A phenylalanine on one of the target's strands offered the most distinctive foothold at this site, with small aliphatic side chains nearby and charged loops around the edges. The target was a CENP-V/GFA domain-containing protein from Herminiimonas, possibly just one domain of it, and the binder was a 125-residue nanobody.

The target sequence: MQYRGSCHCGRLAFTAEGEIRQVVECNCSLCSRKGSLLWFVPRTKFAFVAGENESSVYKFNKQVIAHHFCPICGCQPFSFGKDPSGKEIAAINTRCLENIDTSTLPHHHYDGKNV

The starting nanobody: QVQLQESGGGLVQAGGSLRLSCAASGGTSSLYAVGWFRQAPGKEREFVAASFFESDSTYYADSVRGRFTISRDNAKNTVYLEMNSLKPEDTAVYYCAATDQVPIHFRDANFYDFWGQGTQVTVSS

The predicted pose of the binder on its target:
Amino acid sequence: MQYRGSCHCGRLAFTAEGEIRQVVECNCSLCSRKGSLLWFVPRTKFAFVAGENESSVYKFNKQVIAHHFCPICGCQPFSFGKDPSGKEIAAINTRCLENIDTSTLPHHHYDGKNV
Amino acid sequence: QVQLQESGGGLVQAGGSLRLSCAASGGTSSLYAVGWFRQAPGKEREFVAASFFESDSTYYADSVRGRFTISRDNAKNTVYLEMNSLKPEDTAVYYCAATDQVPIHFRDANFYDFWGQGTQVTVSS
């Protein structure tokens, strides 16, 4: 299934392909403040629709994850990183997806403080 | 829907070897990862081994590293766990698990969507 998503103002827009069976809540210092409900896809299943060169990037604590946010409205609709085997993935903030009710999905709590 | 069926469990003496098989059926070619978990009586299910399909990366719990080997026969949709130098503490029900999602935390059983019924392994002293 293909999902469409964006930041609030629409300057960052994307598509992502796959099935959403659960969302992940991470309790690390950044994620706990942002409240993101994450869904992970292979990077090849993510495509920009708008704003590929217009996002700001935040990295912290020697992390390899590139958190992308809209510099105009402040939303963080996606991040790029790697799975444990080194394959490129995208982490999708499902709160930014169109036509999805995240309250109906299983929420998996991940303890990101102990990585 | 993907179905997993383990086989090859049994009774074996300490120091012995055993090979578990996990046959996958249900027609999914999109599996991302497969793993083995085990559960001893009165204990929580614990991670044993995992294999990522495209990268061929393999991972093991510290308690089995060097003794157990996970492998696959993709033509048969079958995953194996070869267990050598078995110890009484390896006694457990062994479960095959798989997912077609990105298992960002592959040691966590909650990231696996498909599970077999389990096969008993008993290691006598």

Residues were numbered straight along each chain, without an antibody numbering scheme. Every structure and every verdict on binding came from computation, and none was checked by experiment.

The nanobody's CDR3 stretched from the target's Arg21, across that phenylalanine, Phe40, to His108 and Tyr110. CDR1 met target Pro42 and Asp83, and CDR2 lay along the target's Pro84, Ser85 and Lys87. Each mutant was built on the running best, initially the starting design, and compared with it.

We begin in CDR2 with Ser57Ala, at a serine that only grazed target Ser85. The prediction was essentially unchanged, so the serine stayed. Alanine rested against Ser85, which suggested that the hydroxyl it replaced had contributed little.

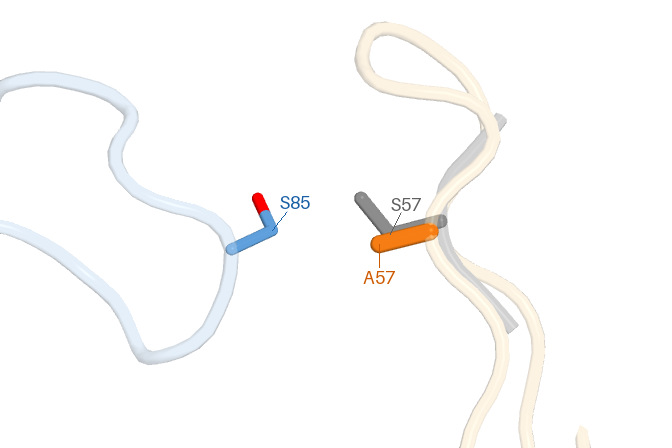
Ser57Ala beside target Ser85, with the old side chain gray, the new one orange and target residues blue, as in all the close-ups. The close-ups each come from a single predicted structure, whose polar contacts are dashed; only those that persist from model to model count as bonds in the text.

Tyr32Arg + Phe111Tyr altered two aromatics. Tyr32, in CDR1, had packed on target Pro42 and Asp83 and hydrogen-bonded to the latter, while Phe111, in CDR3, lay against target Val24 and His108. This mutant was a poorer predicted binder. Arginine only brushed Pro42 and formed no salt bridge with Asp83, and the new tyrosine kept Val24 but lost His108. Either loss could have been responsible.

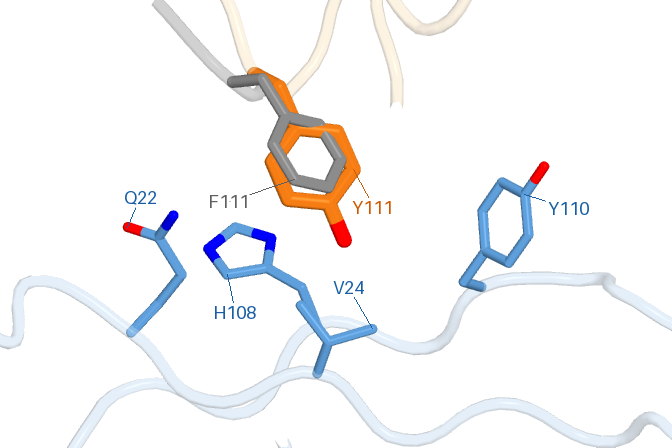
Phe111Tyr with target Gln22, Val24, His108 and Tyr110.

In Ser55Thr + Ile104Phe, the CDR2 serine had hydrogen-bonded to target Ser85, and the CDR3 isoleucine had sat on target Phe40. The pair came out behind in the prediction. Threonine kept the bond and added packing, and phenylalanine reached target Val24 and Tyr110 as well as Phe40. Those contacts did not explain the setback.

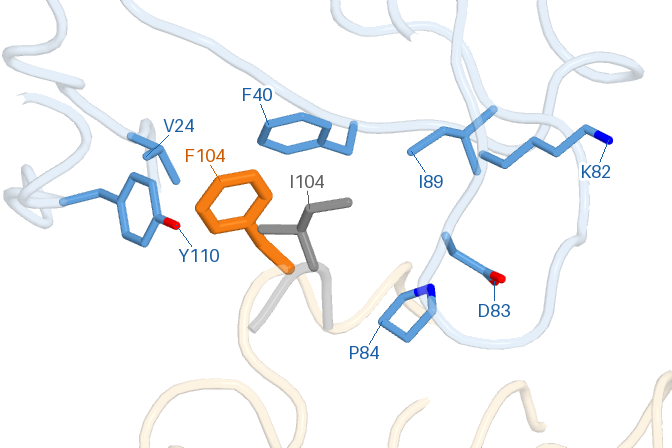
Ile104Phe among target residues including Val24, Phe40 and Tyr110.

Asn110Asp put a charge on a CDR3 residue that had leaned on target His108. It finished about level and was not kept. The aspartate gave up His108 while a backbone hydrogen bond formed to target Gln22, perhaps an even trade.

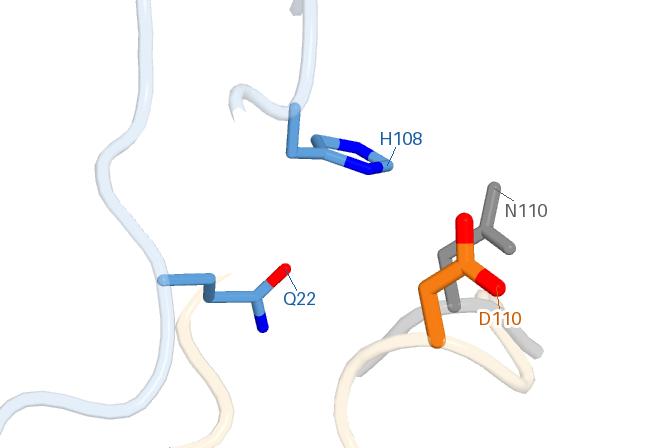
Asn110Asp with target Gln22 and His108.

Ile104Phe + Asn110Gln enlarged the residues that touched target Phe40 and His108, respectively. The result was a far poorer predicted binder, which could not be placed reliably on the target. With Ile104Phe now in two losing mutants, a ring there looked suspect, although it was never tested alone.

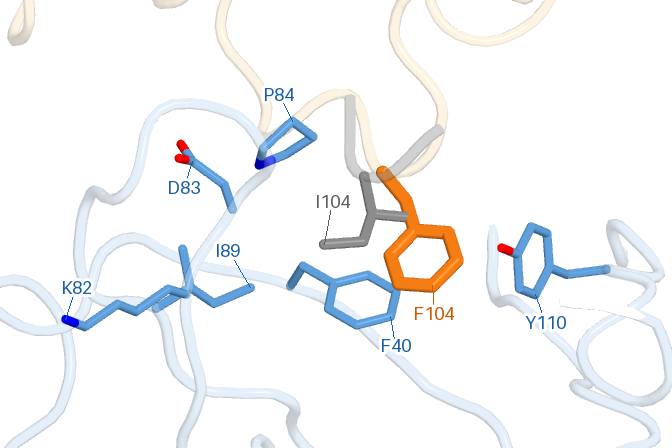
Ile104Phe with target residues including Phe40, Pro84 and Ile89.

Phe106Tyr added a hydroxyl to the CDR3 ring that covered target Pro84. The prediction hardly moved, and the running best stood. Tyrosine covered the same proline, so the ring, a natural partner for proline, was probably what mattered.

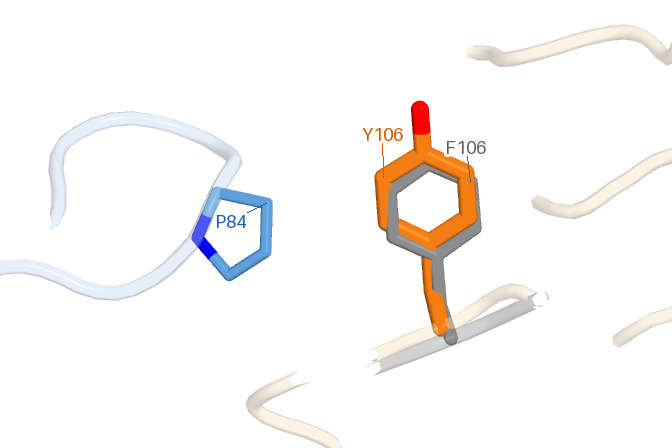
Phe106Tyr against target Pro84.

Asp108Trp replaced a CDR3 aspartate that had hydrogen-bonded to target His108. In the prediction, this mutant came out behind. Tryptophan spread over the target's His108, His109 and Tyr110, but the hydrogen bond was gone. Broader coverage apparently did not make up for removing a small polar partner of the histidine.

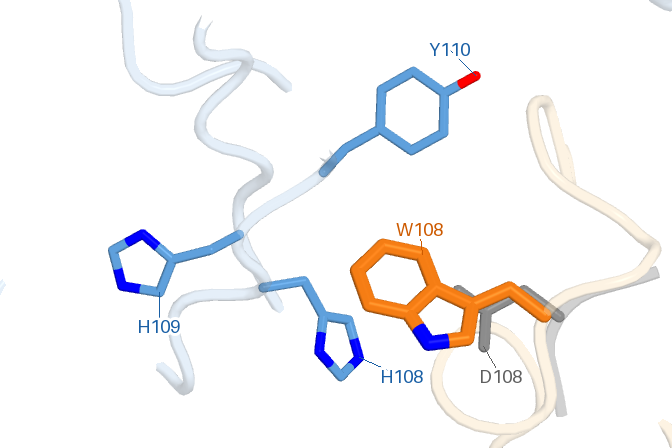
Asp108Trp with target His108, His109 and Tyr110.

Then came Phe52Met + Asp100Asn + Phe106Ile. Phe52, in CDR2, had packed on target Pro84 and Ser85, Phe106 had shared that proline, and Asp100, in CDR3, had formed a salt bridge with target Arg21 while sitting near the like charge of Glu19. Together they made a much poorer predicted binder, with no trustworthy placement. Losing the rings around the proline, the charge pair or both could have done it.

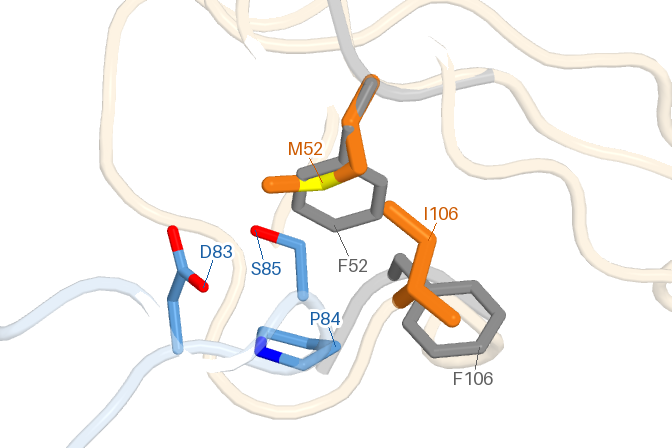
Phe52Met and Phe106Ile with target Asp83, Pro84 and Ser85.

Ser55Thr + His105Glu revisited the serine bonded to target Ser85, along with a CDR3 histidine that packed on and hydrogen-bonded to target Tyr110. This pair came out ahead in the prediction and became the running best. Threonine again both bonded to and packed on Ser85. Glutamate kept only the packing on Tyr110, but the binder's Asn110 gained hydrogen bonds to target Gln22 and His108. The extra methyl or a subtly reseated CDR3 may have helped, though the credit could not be divided.

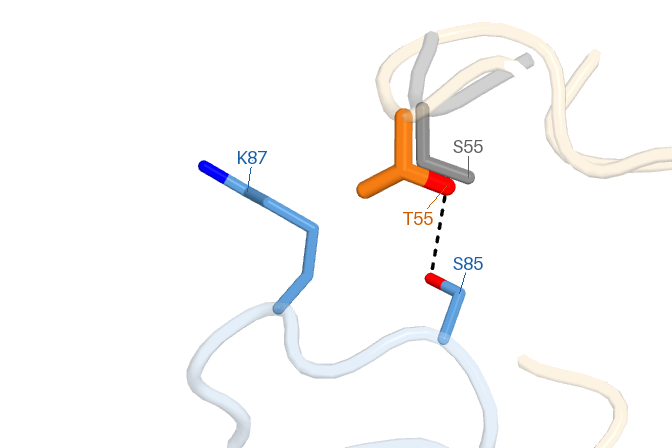
Ser55Thr with target Ser85 and Lys87.

Glu54Gln + Tyr59Met + Val102Ala involved both CDR2 and CDR3. Glu54 had made a salt bridge with target Lys87, Tyr59 had hydrogen-bonded to the backbone of target Pro84, and Val102 had nestled among the target's Phe40, Val41, Pro42 and Ile89. The mutant fell far behind in the prediction. Glutamine scarcely reached the lysine, methionine packed on Pro84 and Ser85 without the bond, and alanine only skimmed the hydrophobic patch. Each was a plausible cost.

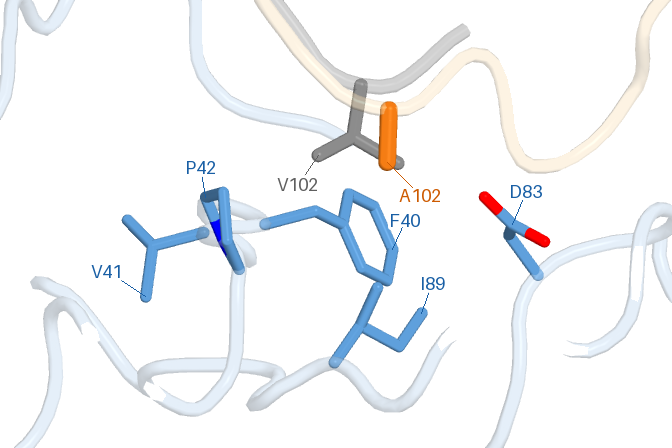
Val102Ala with target Phe40, Val41, Pro42, Asp83 and Ile89.

Within CDR3, Gln101Leu + Ile104Val + Phe111Met changed the residues lying on target Arg21, on Phe40, and on Val24 and His108, respectively. It was a poorer predicted binder. Leucine touched both Glu19 and Arg21 and valine held Phe40, but methionine lost Val24, and the binder's Asn110 lost its hydrogen bonds. Thinner packing around Val24 was one possible reason.

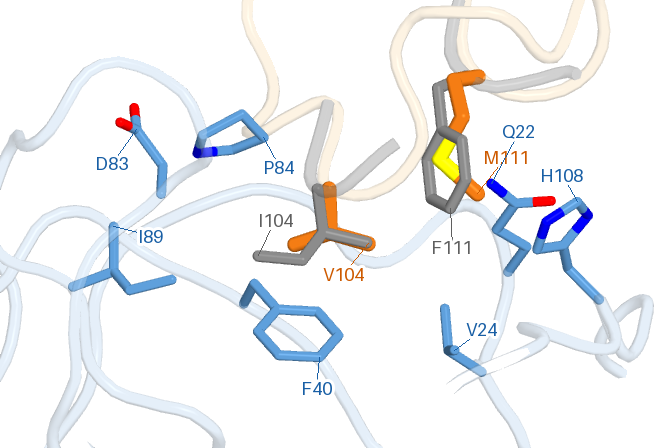
Ile104Val and Phe111Met with target residues including Val24, Phe40 and His108.

Asp113Phe, on its own, replaced a CDR3 aspartate that packed on target Arg21 and formed a salt bridge with it. The mutant was a better predicted binder and took over as the running best. Phenylalanine lay against Arg21 and Gln22, and the binder's Asp100 and Phe114 now packed on the arginine too. Some contacts went, including Asn110's hydrogen bonds and Val102's touch on target Pro42. Arginine's flat, charged head pairs well with aromatic rings, and with Asp100 still supplying a countercharge, a ring was probably worth more than another acid.

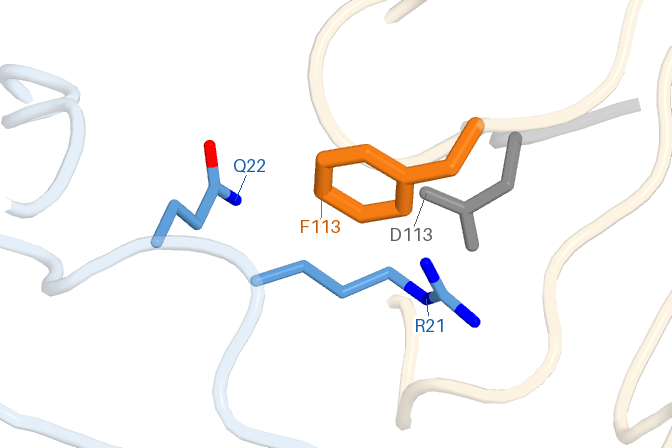
Asp113Phe with target Arg21 and Gln22.

Tyr32Asn + Phe114Asp exchanged the ring on target Pro42 and Asp83, and the CDR3 ring on target Arg21, for small polar side chains. The prediction put it behind. Asparagine made no lasting contact, and aspartate barely reached Arg21, so both were probably too short to stand in for the rings.

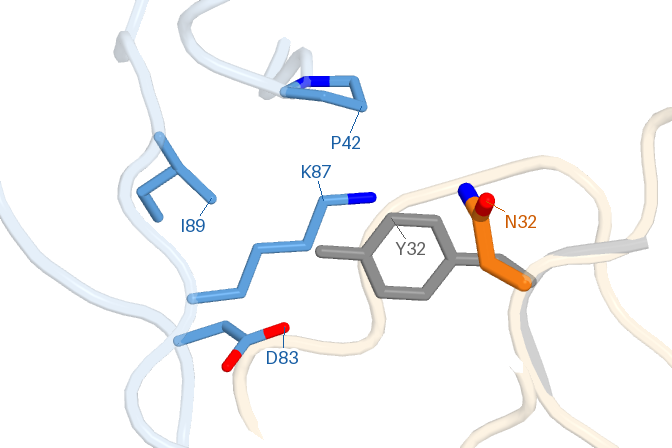
Tyr32Asn with target Pro42, Asp83, Lys87 and Ile89.

In Thr55Arg + Ser57Tyr + Val102Asp, the threonine had bonded to target Ser85, the serine had grazed it, and the valine had sat on target Phe40, Val41 and Ile89. This was a far poorer predicted binder. Arginine and tyrosine both packed on Ser85, but the hydrogen bond vanished and the arginine lay against target Lys87. Aspartate lost the hydrophobic patch and sat beside the negative charge of target Asp83. That mismatch seemed the likeliest cause, though it was not isolated.

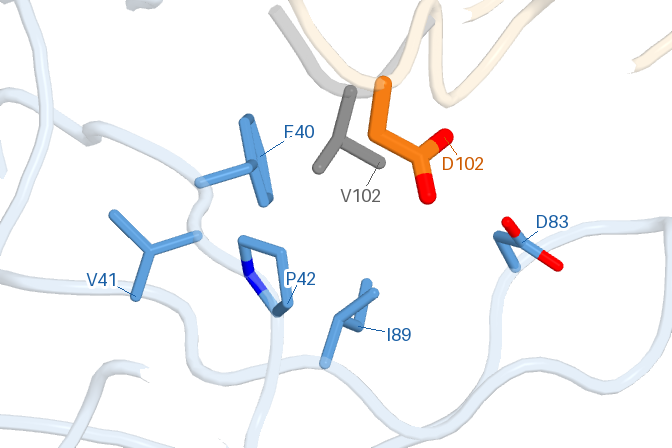
Val102Asp with target Phe40, Val41, Pro42, Asp83 and Ile89.

Gln101Asn + Phe106Tyr + Phe111Trp kept each side chain within its chemical family. Gln101 had packed on target Arg21 and hydrogen-bonded to the backbone of Glu19, Phe106 had covered target Pro84, and Phe111 had touched target Val24 and His108. The mutant came out ahead in the prediction, and all three changes entered the running best. Asparagine and tyrosine preserved the old contacts. Tryptophan did too, while also reaching Phe40 and hydrogen-bonding to His108, and the binder's Glu105 replaced Asp108 as a bonding partner of that histidine. Since Phe106Tyr alone had been neutral, the larger ring with its NH group was an attractive explanation, but Gln101Asn could not be excluded.

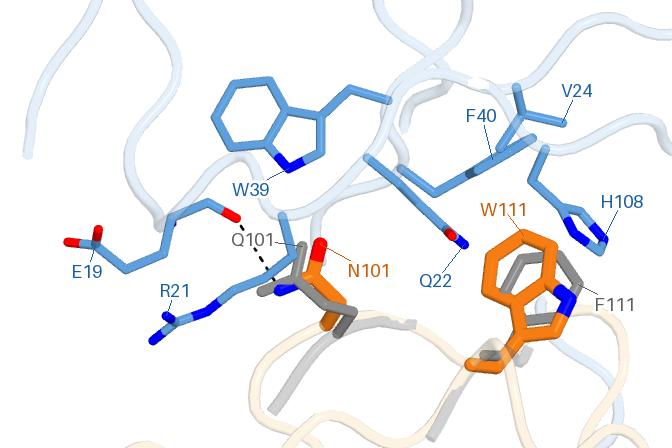
Phe111Trp and Gln101Asn with target residues including Glu19, Arg21, Val24, Phe40 and His108.

Ser57Ala + Ala109Pro paired the serine at the edge of target Ser85 with a CDR3 alanine that had no consistent target contact. Predicted binding stayed much the same, and neither was adopted. Alanine again met Ser85, and proline stayed clear of the target, as suited two peripheral positions.

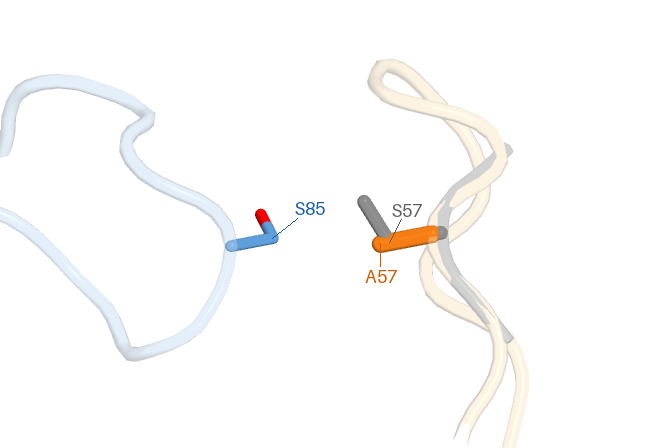
Ser57Ala next to target Ser85.

Glu54Asp + Trp111Phe + Phe113Asp shortened the acid paired with target Lys87 and reversed two earlier changes, at the tryptophan on target Val24, Phe40 and His108 and the ring on target Arg21 and Gln22. It proved a poorer predicted binder. Asp54 kept its salt bridge and Asp113 regained one, but Gln22 packing was lost. Phe111 touched target Tyr110 while giving up Phe40 and the bond to His108. The result fitted the idea that the two replaced rings had been useful.

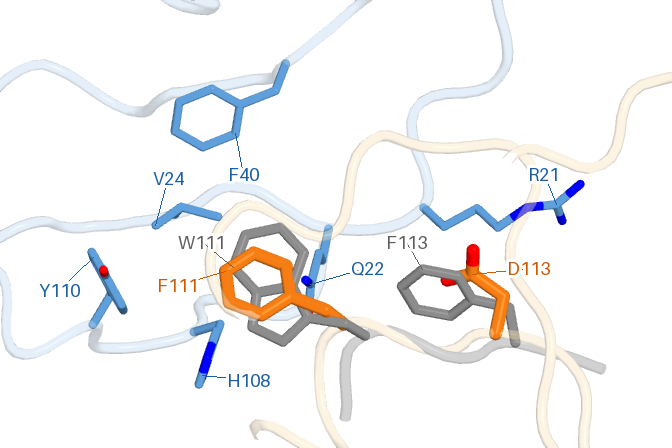
Trp111Phe and Phe113Asp with target residues including Arg21, Gln22, Phe40 and His108.

Ala109Pro was also tried alone, at that CDR3 alanine with no steady partner. The prediction showed no real difference, so alanine remained. Proline made no sustained contact either, and the loop apparently tolerated its rigidity without gaining from it.

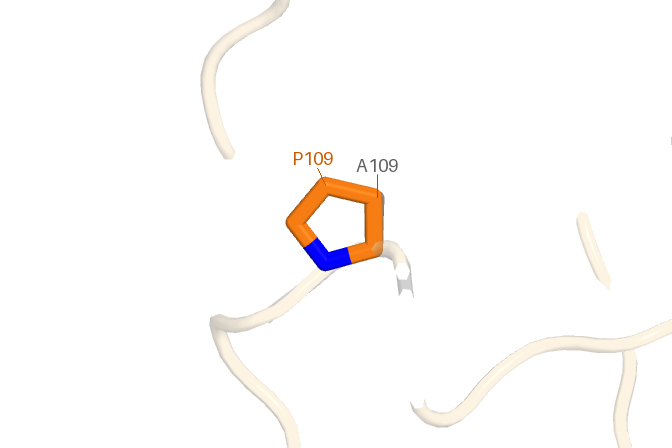
Ala109Pro, with no target residue close enough to draw.

Asp100Tyr + Tyr106Glu changed the acid bridged to target Arg21 and the ring over target Pro84. This mutant came out far behind in the prediction, and no dependable binding arrangement emerged. The earlier mutant that altered both positions had fared likewise, suggesting that the salt bridge, the ring or both helped anchor the nanobody.

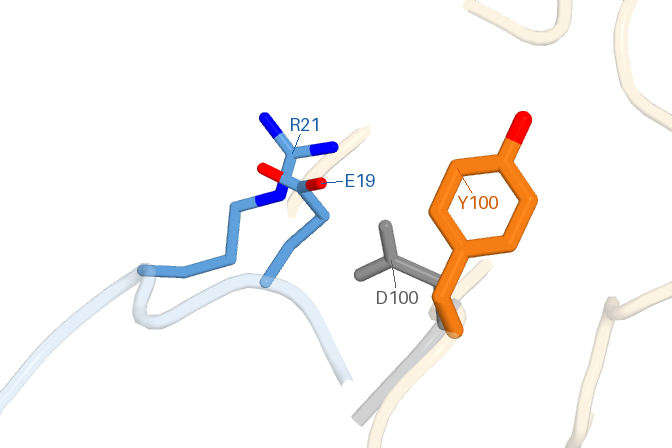
Asp100Tyr, laid onto the earlier design's pose, with target Glu19 and Arg21.

The best design overall therefore carried Ser55Thr + Gln101Asn + His105Glu + Phe106Tyr + Phe111Trp + Asp113Phe. It was a far better predicted binder than the start, with a confidently modelled interface.

Its sequence was: QVQLQESGGGLVQAGGSLRLSCAASGGTSSLYAVGWFRQAPGKEREFVAASFFETDSTYYADSVRGRFTISRDNAKNTVYLEMNSLKPEDTAVYYCAATDNVPIEYRDANWYFFWGQGTQVTVSS

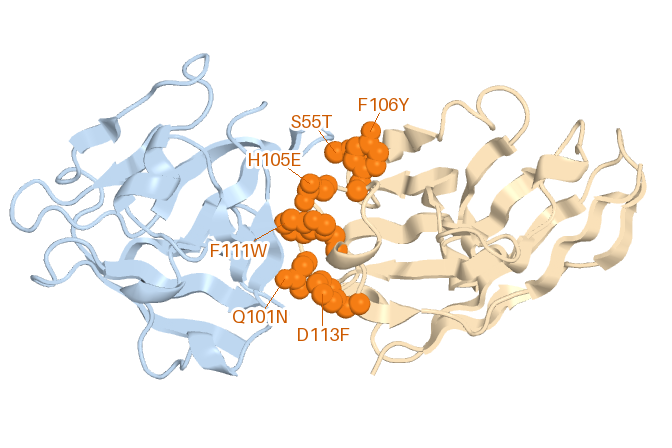
The whole final complex, with the target pale blue, the binder pale orange and side chains that differ from the start as orange spheres.

So what did this target want? Around its Phe40, the predictions favored hydrophobic side chains of fitting size: the binder's Val102 and Ile104, with Trp111 spanning from target Val24 to His108. At target Arg21 they favored the binder's Asp100 for charge and Phe113 and Phe114 for packing, and the ring at 113 was the only gain traced to a single change. Along the target's Asp83 to Lys87 loop they favored the binder's aromatics at 32, 52, 59 and 106, a hydroxyl at 55 and an acid at 54. Target His108 was best served by polar partners such as the binder's Glu105 and Asp108, while binder positions 57, 109 and 110 tolerated at least modest changes.

The things to avoid, inferred mostly from combined changes, were shrinking or charging the binder's Val102, putting a large ring at 104 or 108, and stripping away Asp100 or the aromatics around target Pro84. Touching more of the target was not enough, and the predictions favored side chains whose size and chemistry matched the surface beneath them.